Student: The target is a lipocalin-like domain-containing protein from Flavobacterium, with this sequence: MTIKTLSLLVLIFSISCKKTESSPKNFVGTWYDTGFKAENKTIIKILDNNTFLYNRGNSNWTGFSNGTWKIIGDTIELSSSKMEECYNVSTFSDCDVSNEKNKITTTIPGCIPEIDVSYVIITKEKFYIKNDSLIYKSKTSSKCLDKLKISFAKTPKTKK

The starting minibinder is: MDLDNVSEEEFAELLRNLNPDEQRAYRLFLKHSGPLYEPPGESEEEAAQEERSNFAQRLARRRQ

Where is the site?

Tutor: It spans the target's strand residues Y32, K41, I43, N55 to N58, W61, T62, F64 and V117, and its loop residues S59, N60, Y87, E114 to D116 and P156. All structures and outcomes here are computed predictions, not measurements. The starting binder, our first template, has no reliable placement on the target.

Student: The first candidate swaps K to R at position 31 and P to K at position 35. What happens?

Tutor: The predicted effect is negative. Both positions lie in the binder's second helix, and neither version docks convincingly, so contacts offer no explanation. The template stays.

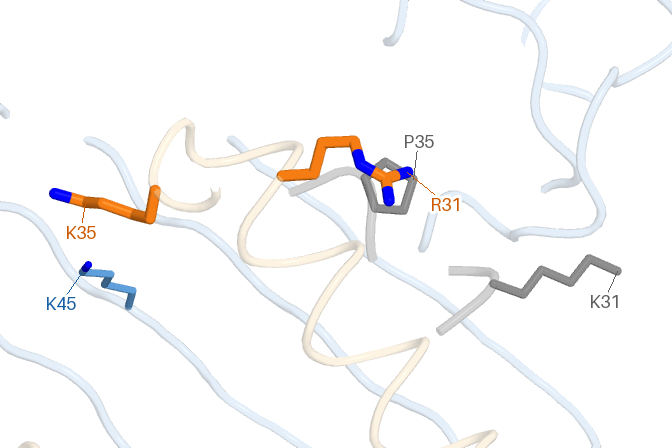
The swaps at binder positions 31 and 35 near target K45, with the old binder overlaid on the new pose, old side chains gray, new ones orange and target residues blue. In every panel, a dashed line is a polar contact in that particular model; the text counts only contacts that most of the models share.

Student: What about P to Q at position 39 and E to V at position 42?

Tutor: This candidate is predicted to bind much more tightly and becomes the template. It now has a defined pose, with Q39, in a binder loop, against target Y32. Binder V42 makes no lasting contact. A more flexible backbone or the loss of a negative charge may help the loop settle, but neither swap can take sole credit.

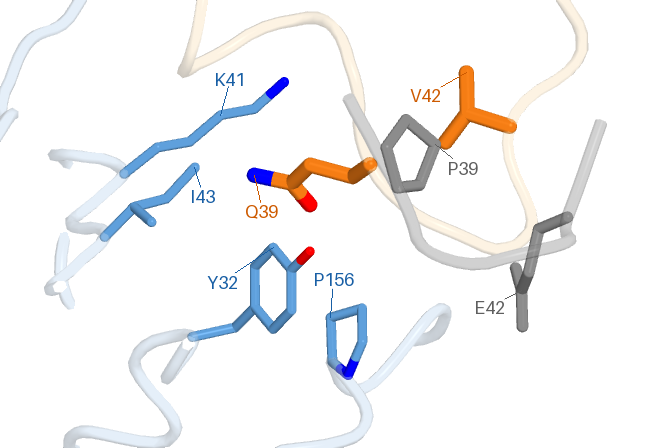
The swaps at binder positions 39 and 42, with target Y32, K41, I43 and P156.

Student: And E to I at position 50, with R to M at position 62?

Tutor: The predicted effect is strongly negative, so both are dropped. In the binder's third helix, E50 forms a salt bridge with target K41, while R62 grazes target E114. With both charges removed, the pose becomes uncertain. Isoleucine cannot make that salt bridge, which may contribute.

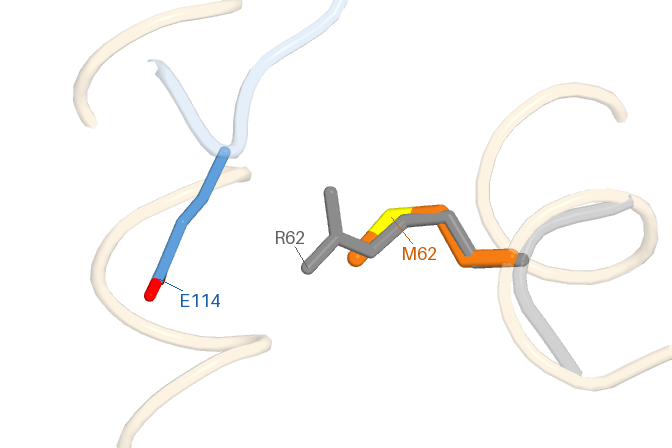
R to M at position 62 near target E114, overlaid on the template's pose.

Student: How do Q to R at position 23 and N to H at position 54 fare?

Tutor: The candidate is predicted to bind more tightly and takes over as template. Binder position 23 has no stable contact either way. Binder H54 lies against target S59 as N54 does, but without its hydrogen bond to the S59 backbone. These contacts don't explain the gain.

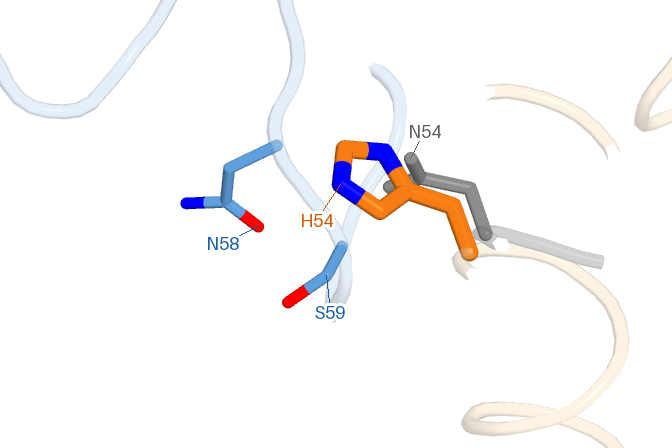
N to H at position 54, with target N58 and S59.

Student: Suppose we swap K to E at position 31 and L to F at position 36?

Tutor: Predicted binding is much weaker, and the template stands. Binder L36 rests on target K41, I43 and N55 to G57, while binder K31 has no regular partner. The candidate has no dependable pose, and either the charge reversal or the larger side chain could be responsible.

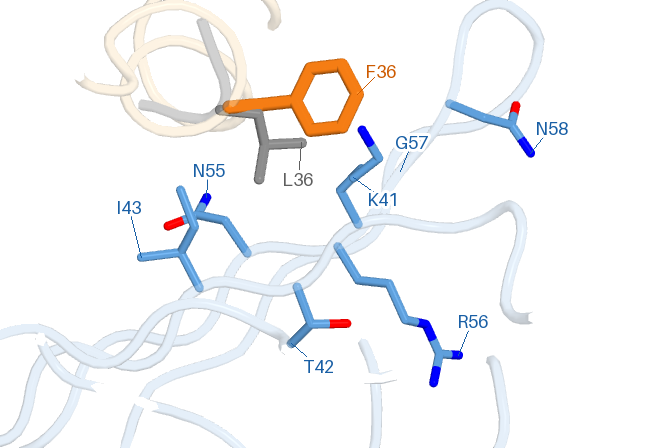
L to F at position 36, with target K41 to I43 and N55 to N58.

Student: What about L to F at position 36 together with Y to F at position 37?

Tutor: The predicted effect is positive, and this is the new template. Binder F36 covers target K41, R56, G57 and T62, where glycine's lack of a side chain may leave room for a flat ring. Binder F37 brushes target T62, whereas Y37 has no consistent contact.

The pose also shifts. Binder A25 and F29 reach target I115, and binder S33 meets target T62. In exchange, binder Q39 leaves target Y32, binder E50 loses its salt bridge, and binder R58 loses a hydrogen bond to the target's N58 backbone. So the previous candidate may suffer from E31, or F36 may need F37 beside it.

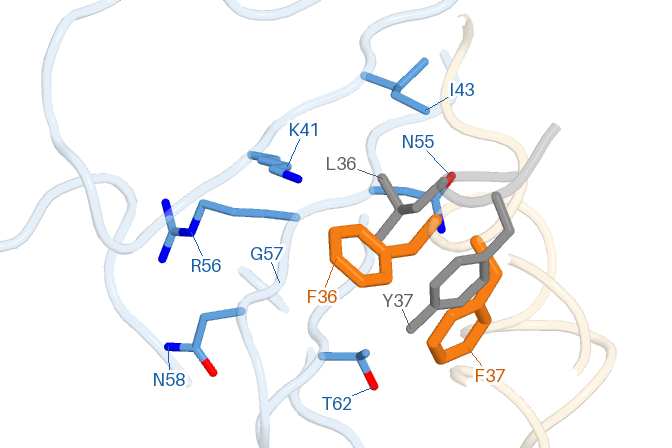
The swaps at binder positions 36 and 37, with target K41, I43, N55 to N58 and T62.

Student: What comes of P to I at position 40 and R to Y at position 62?

Tutor: The candidate is predicted to bind far more weakly and is discarded. Binder P40 nestles against target Y32 and P156, and binder R62 hydrogen-bonds to the target's E114 backbone. Afterwards there is no clear pose. Proline stiffens a loop and stacks well with aromatic rings, so its loss is a plausible cause.

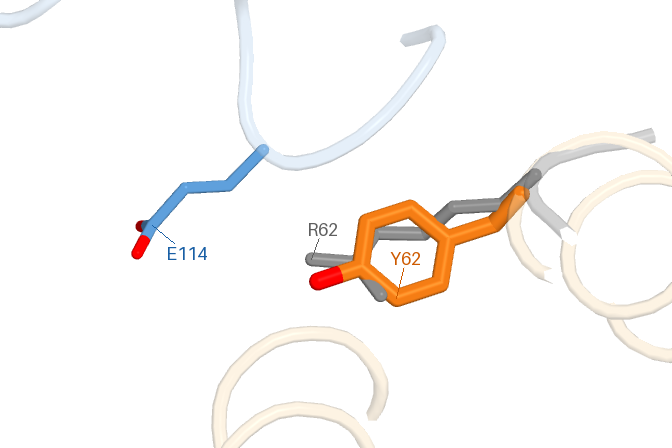
R to Y at position 62, with target E114.

Student: And R to L at position 24, with F to V at position 36?

Tutor: The predicted effect is heavily negative, so we keep the template. Binder R24 forms a salt bridge with target E114, which leucine cannot replace. The smaller V36 touches target K41, N55 and R56 but misses G57 and T62. Binder A25 and F29 leave target I115, and binder H32 leaves target Y87. Gains elsewhere, including binder E50's restored salt bridge, apparently don't compensate.

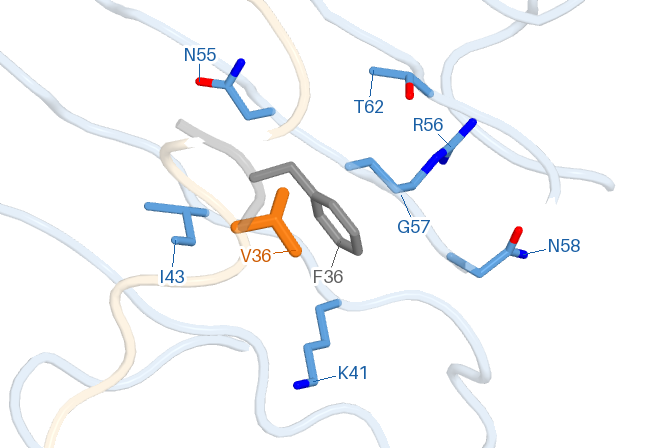
F to V at position 36, with target K41, I43, N55 to N58 and T62.

Student: How about F to Y at position 37 and Q to S at position 39?

Tutor: Much weaker binding is predicted, and neither swap is kept. Binder Q39 lies along target K41 and I43, which serine may be too short to reach. Tyrosine returns a hydroxyl to the ring that skims target T62. The candidate has no trustworthy pose to separate these explanations.

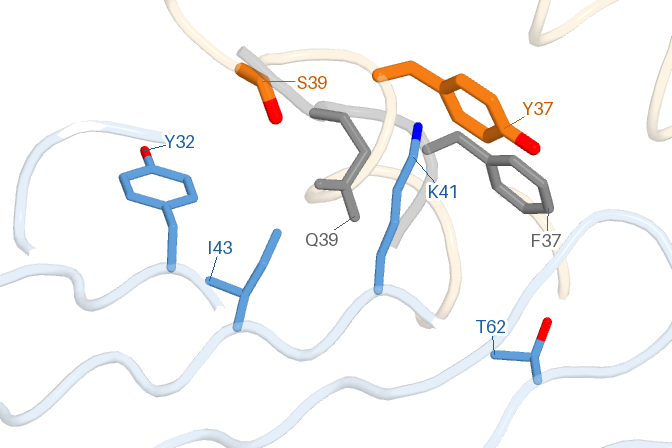
The swaps at binder positions 37 and 39, with target Y32, K41, I43 and T62.

Student: What do Q to N at position 57 and R to L at position 62 do?

Tutor: The predicted effect is about neutral, and the template stays. Binder N57 loses glutamine's faint contact with target S59 and N60. Binder L62 gives up the hydrogen bond to target E114 and only grazes E114 and I115. That bond therefore seems dispensable, at least in this pairing.

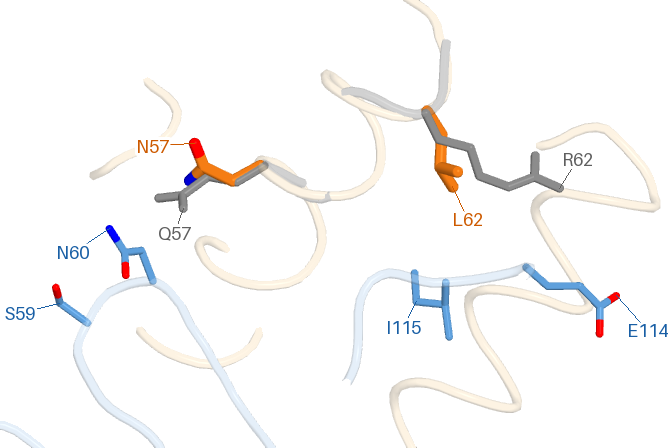
The swaps at binder positions 57 and 62, with target S59, N60, E114 and I115.

Student: And A to V at position 25, with H to M at position 32?

Tutor: This one is predicted to bind much more weakly and is set aside. Binder V25 still meets target I115. Binder M32 keeps histidine's contact with target F64 and Y87, but loses its hydrogen bonds to Y87 and, through the binder backbone, N55. Binder F29 and R58 leave target I115, and binder Q39 leaves target K41. Greasy contact alone may not replace a polar ring, though valine's bulk could also shift the helix.

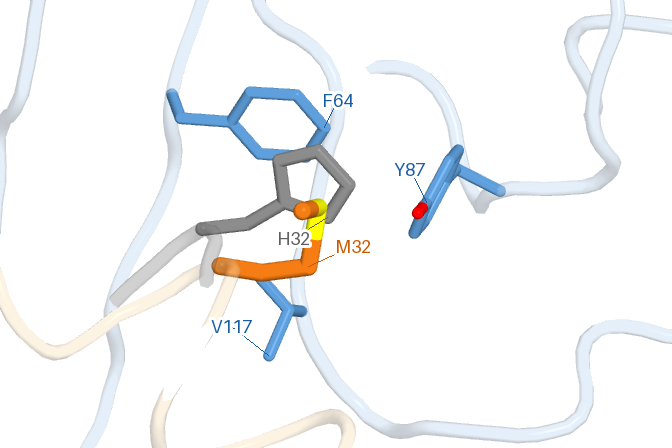
H to M at position 32, with target F64, Y87 and V117.

Student: What follows from A to E at position 25 and R to N at position 58?

Tutor: A large negative effect is predicted, leaving the template unchanged. Binder R58 lies across target I115 and D116, hydrogen-bonding to target T62 and the D116 backbone. The shorter asparagine merely brushes D116. Binder E25 has only slight contact with target I115 and E114, whose like charge may repel it. Binder L28 and F29 also lose their hold on that target loop.

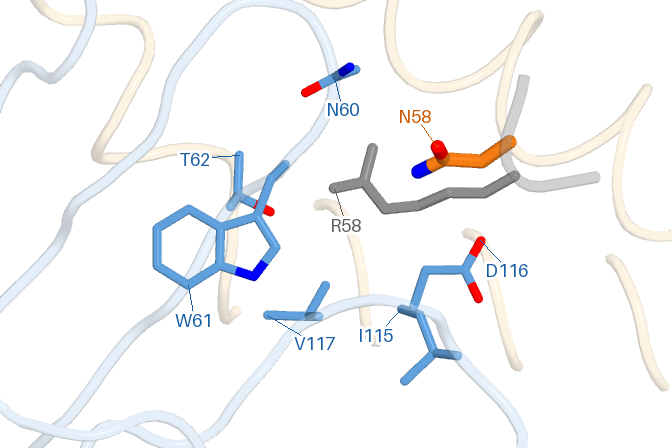
R to N at position 58, with target N60 to T62 and I115 to V117.

Student: Consider P to S at position 35 and H to L at position 54.

Tutor: The predicted effect is sharply negative, and we keep neither. Binder P35 rests against target N55. In the current pose, binder H54 touches target S59 and N60 and hydrogen-bonds to the target backbone at N58 and S59. Leucine's side chain cannot make those bonds, which may partly explain why the candidate finds no settled position.

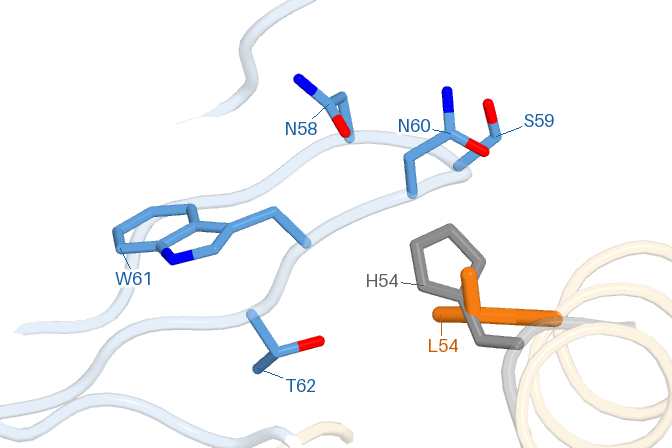
H to L at position 54, with target N58 to T62.

Student: What about L to A at position 28 and P to A at position 40?

Tutor: The candidate is predicted to bind far more weakly, so the template holds. Binder L28 presses against target E114 and I115, and binder P40 against target Y32 and P156. Alanine trims nonpolar surface from both patches, which probably explains why no reliable pose remains.

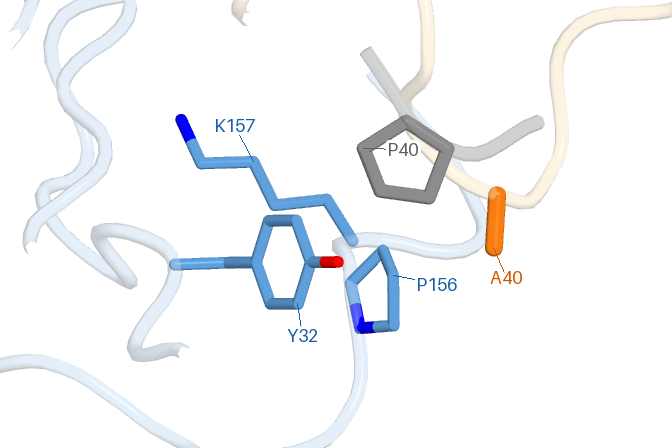
P to A at position 40, with target Y32, P156 and K157.

Student: And F to Y at position 37, with R to A at position 62?

Tutor: Predicted binding is far weaker, with no well-defined pose, so both are rejected. Binder R62's bond to target E114 is gone, but the leucine candidate manages without it. Suspicion falls on binder Y37, since both candidates restoring it fare badly, although F37's light touch on target T62 hardly explains why.

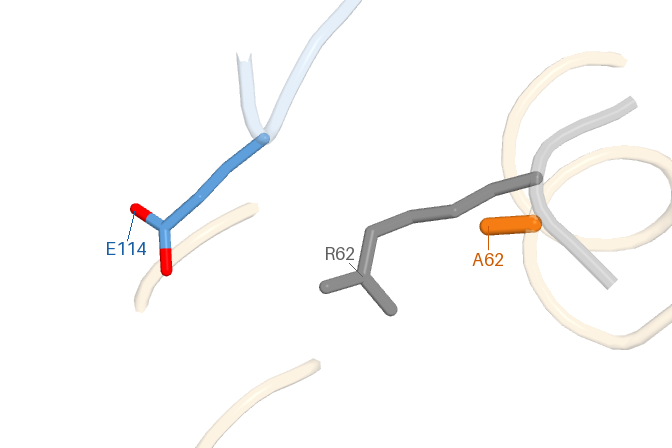
R to A at position 62, with target E114.

Student: How do Q to R at position 39 and G to F at position 41 turn out?

Tutor: The predicted effect is strongly negative, and the template stays. Binder R39 loses glutamine's contact with target K41, perhaps through charge repulsion, and just skims target I43. Binder F41 reaches target K41 and P156, unlike glycine, but may strain the loop. Added contacts need not mean tighter predicted binding.

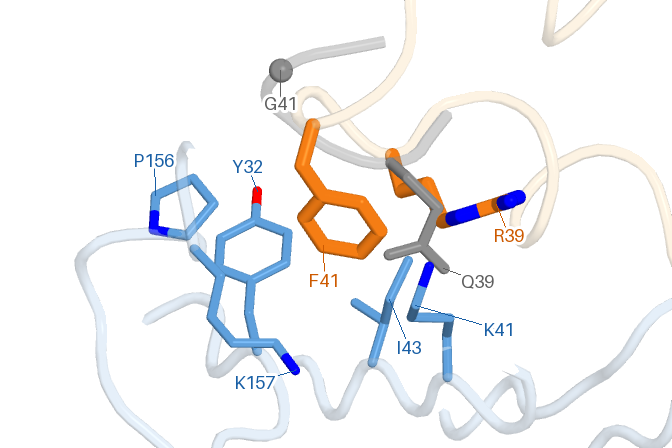
The swaps at binder positions 39 and 41, with target Y32, K41, I43, P156 and K157.

Student: Which design is best overall?

Tutor: The current template, carrying R23, F36, F37, Q39, V42 and H54. It has a confident modelled interface and is predicted to bind much more tightly than the start. Its sequence is: MDLDNVSEEEFAELLRNLNPDERRAYRLFLKHSGPFFEQPGVSEEEAAQEERSHFAQRLARRRQ

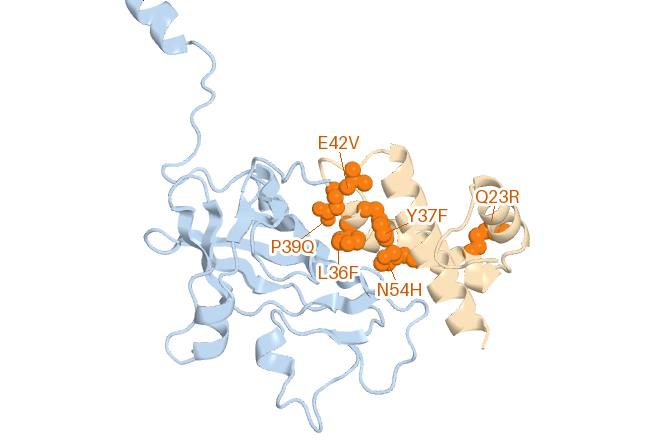
The final complex, with the target pale blue, the binder pale orange and side chains that differ from the start as orange spheres.

Student: So what does this target want from a binder?

Tutor: The swaps come in pairs, so single-position preferences are inferences. The predictions favor a second helix with small A25 and nonpolar L28 and F29 against target I115, a polar ring at position 32 beside target F64 and Y87, and aromatic F36 over target G57, accompanied by F37. Binder S33 hydrogen-bonds to target T62, and binder P35 meets target N55. In the binder loop, they favor neutral Q39 by target K41 and I43, and P40 against target Y32 and P156.

They also favor positive charge facing the target's acidic loop, with binder R24 at E114 and binder R58 and R61 at D116, plus hydrogen-bonding H54 at the target's N58 and S59 backbone. They disfavor shrinking the nonpolar anchors, replacing polar anchors with greasy side chains, restoring tyrosine at position 37, and placing like charges beside target E114 or K41.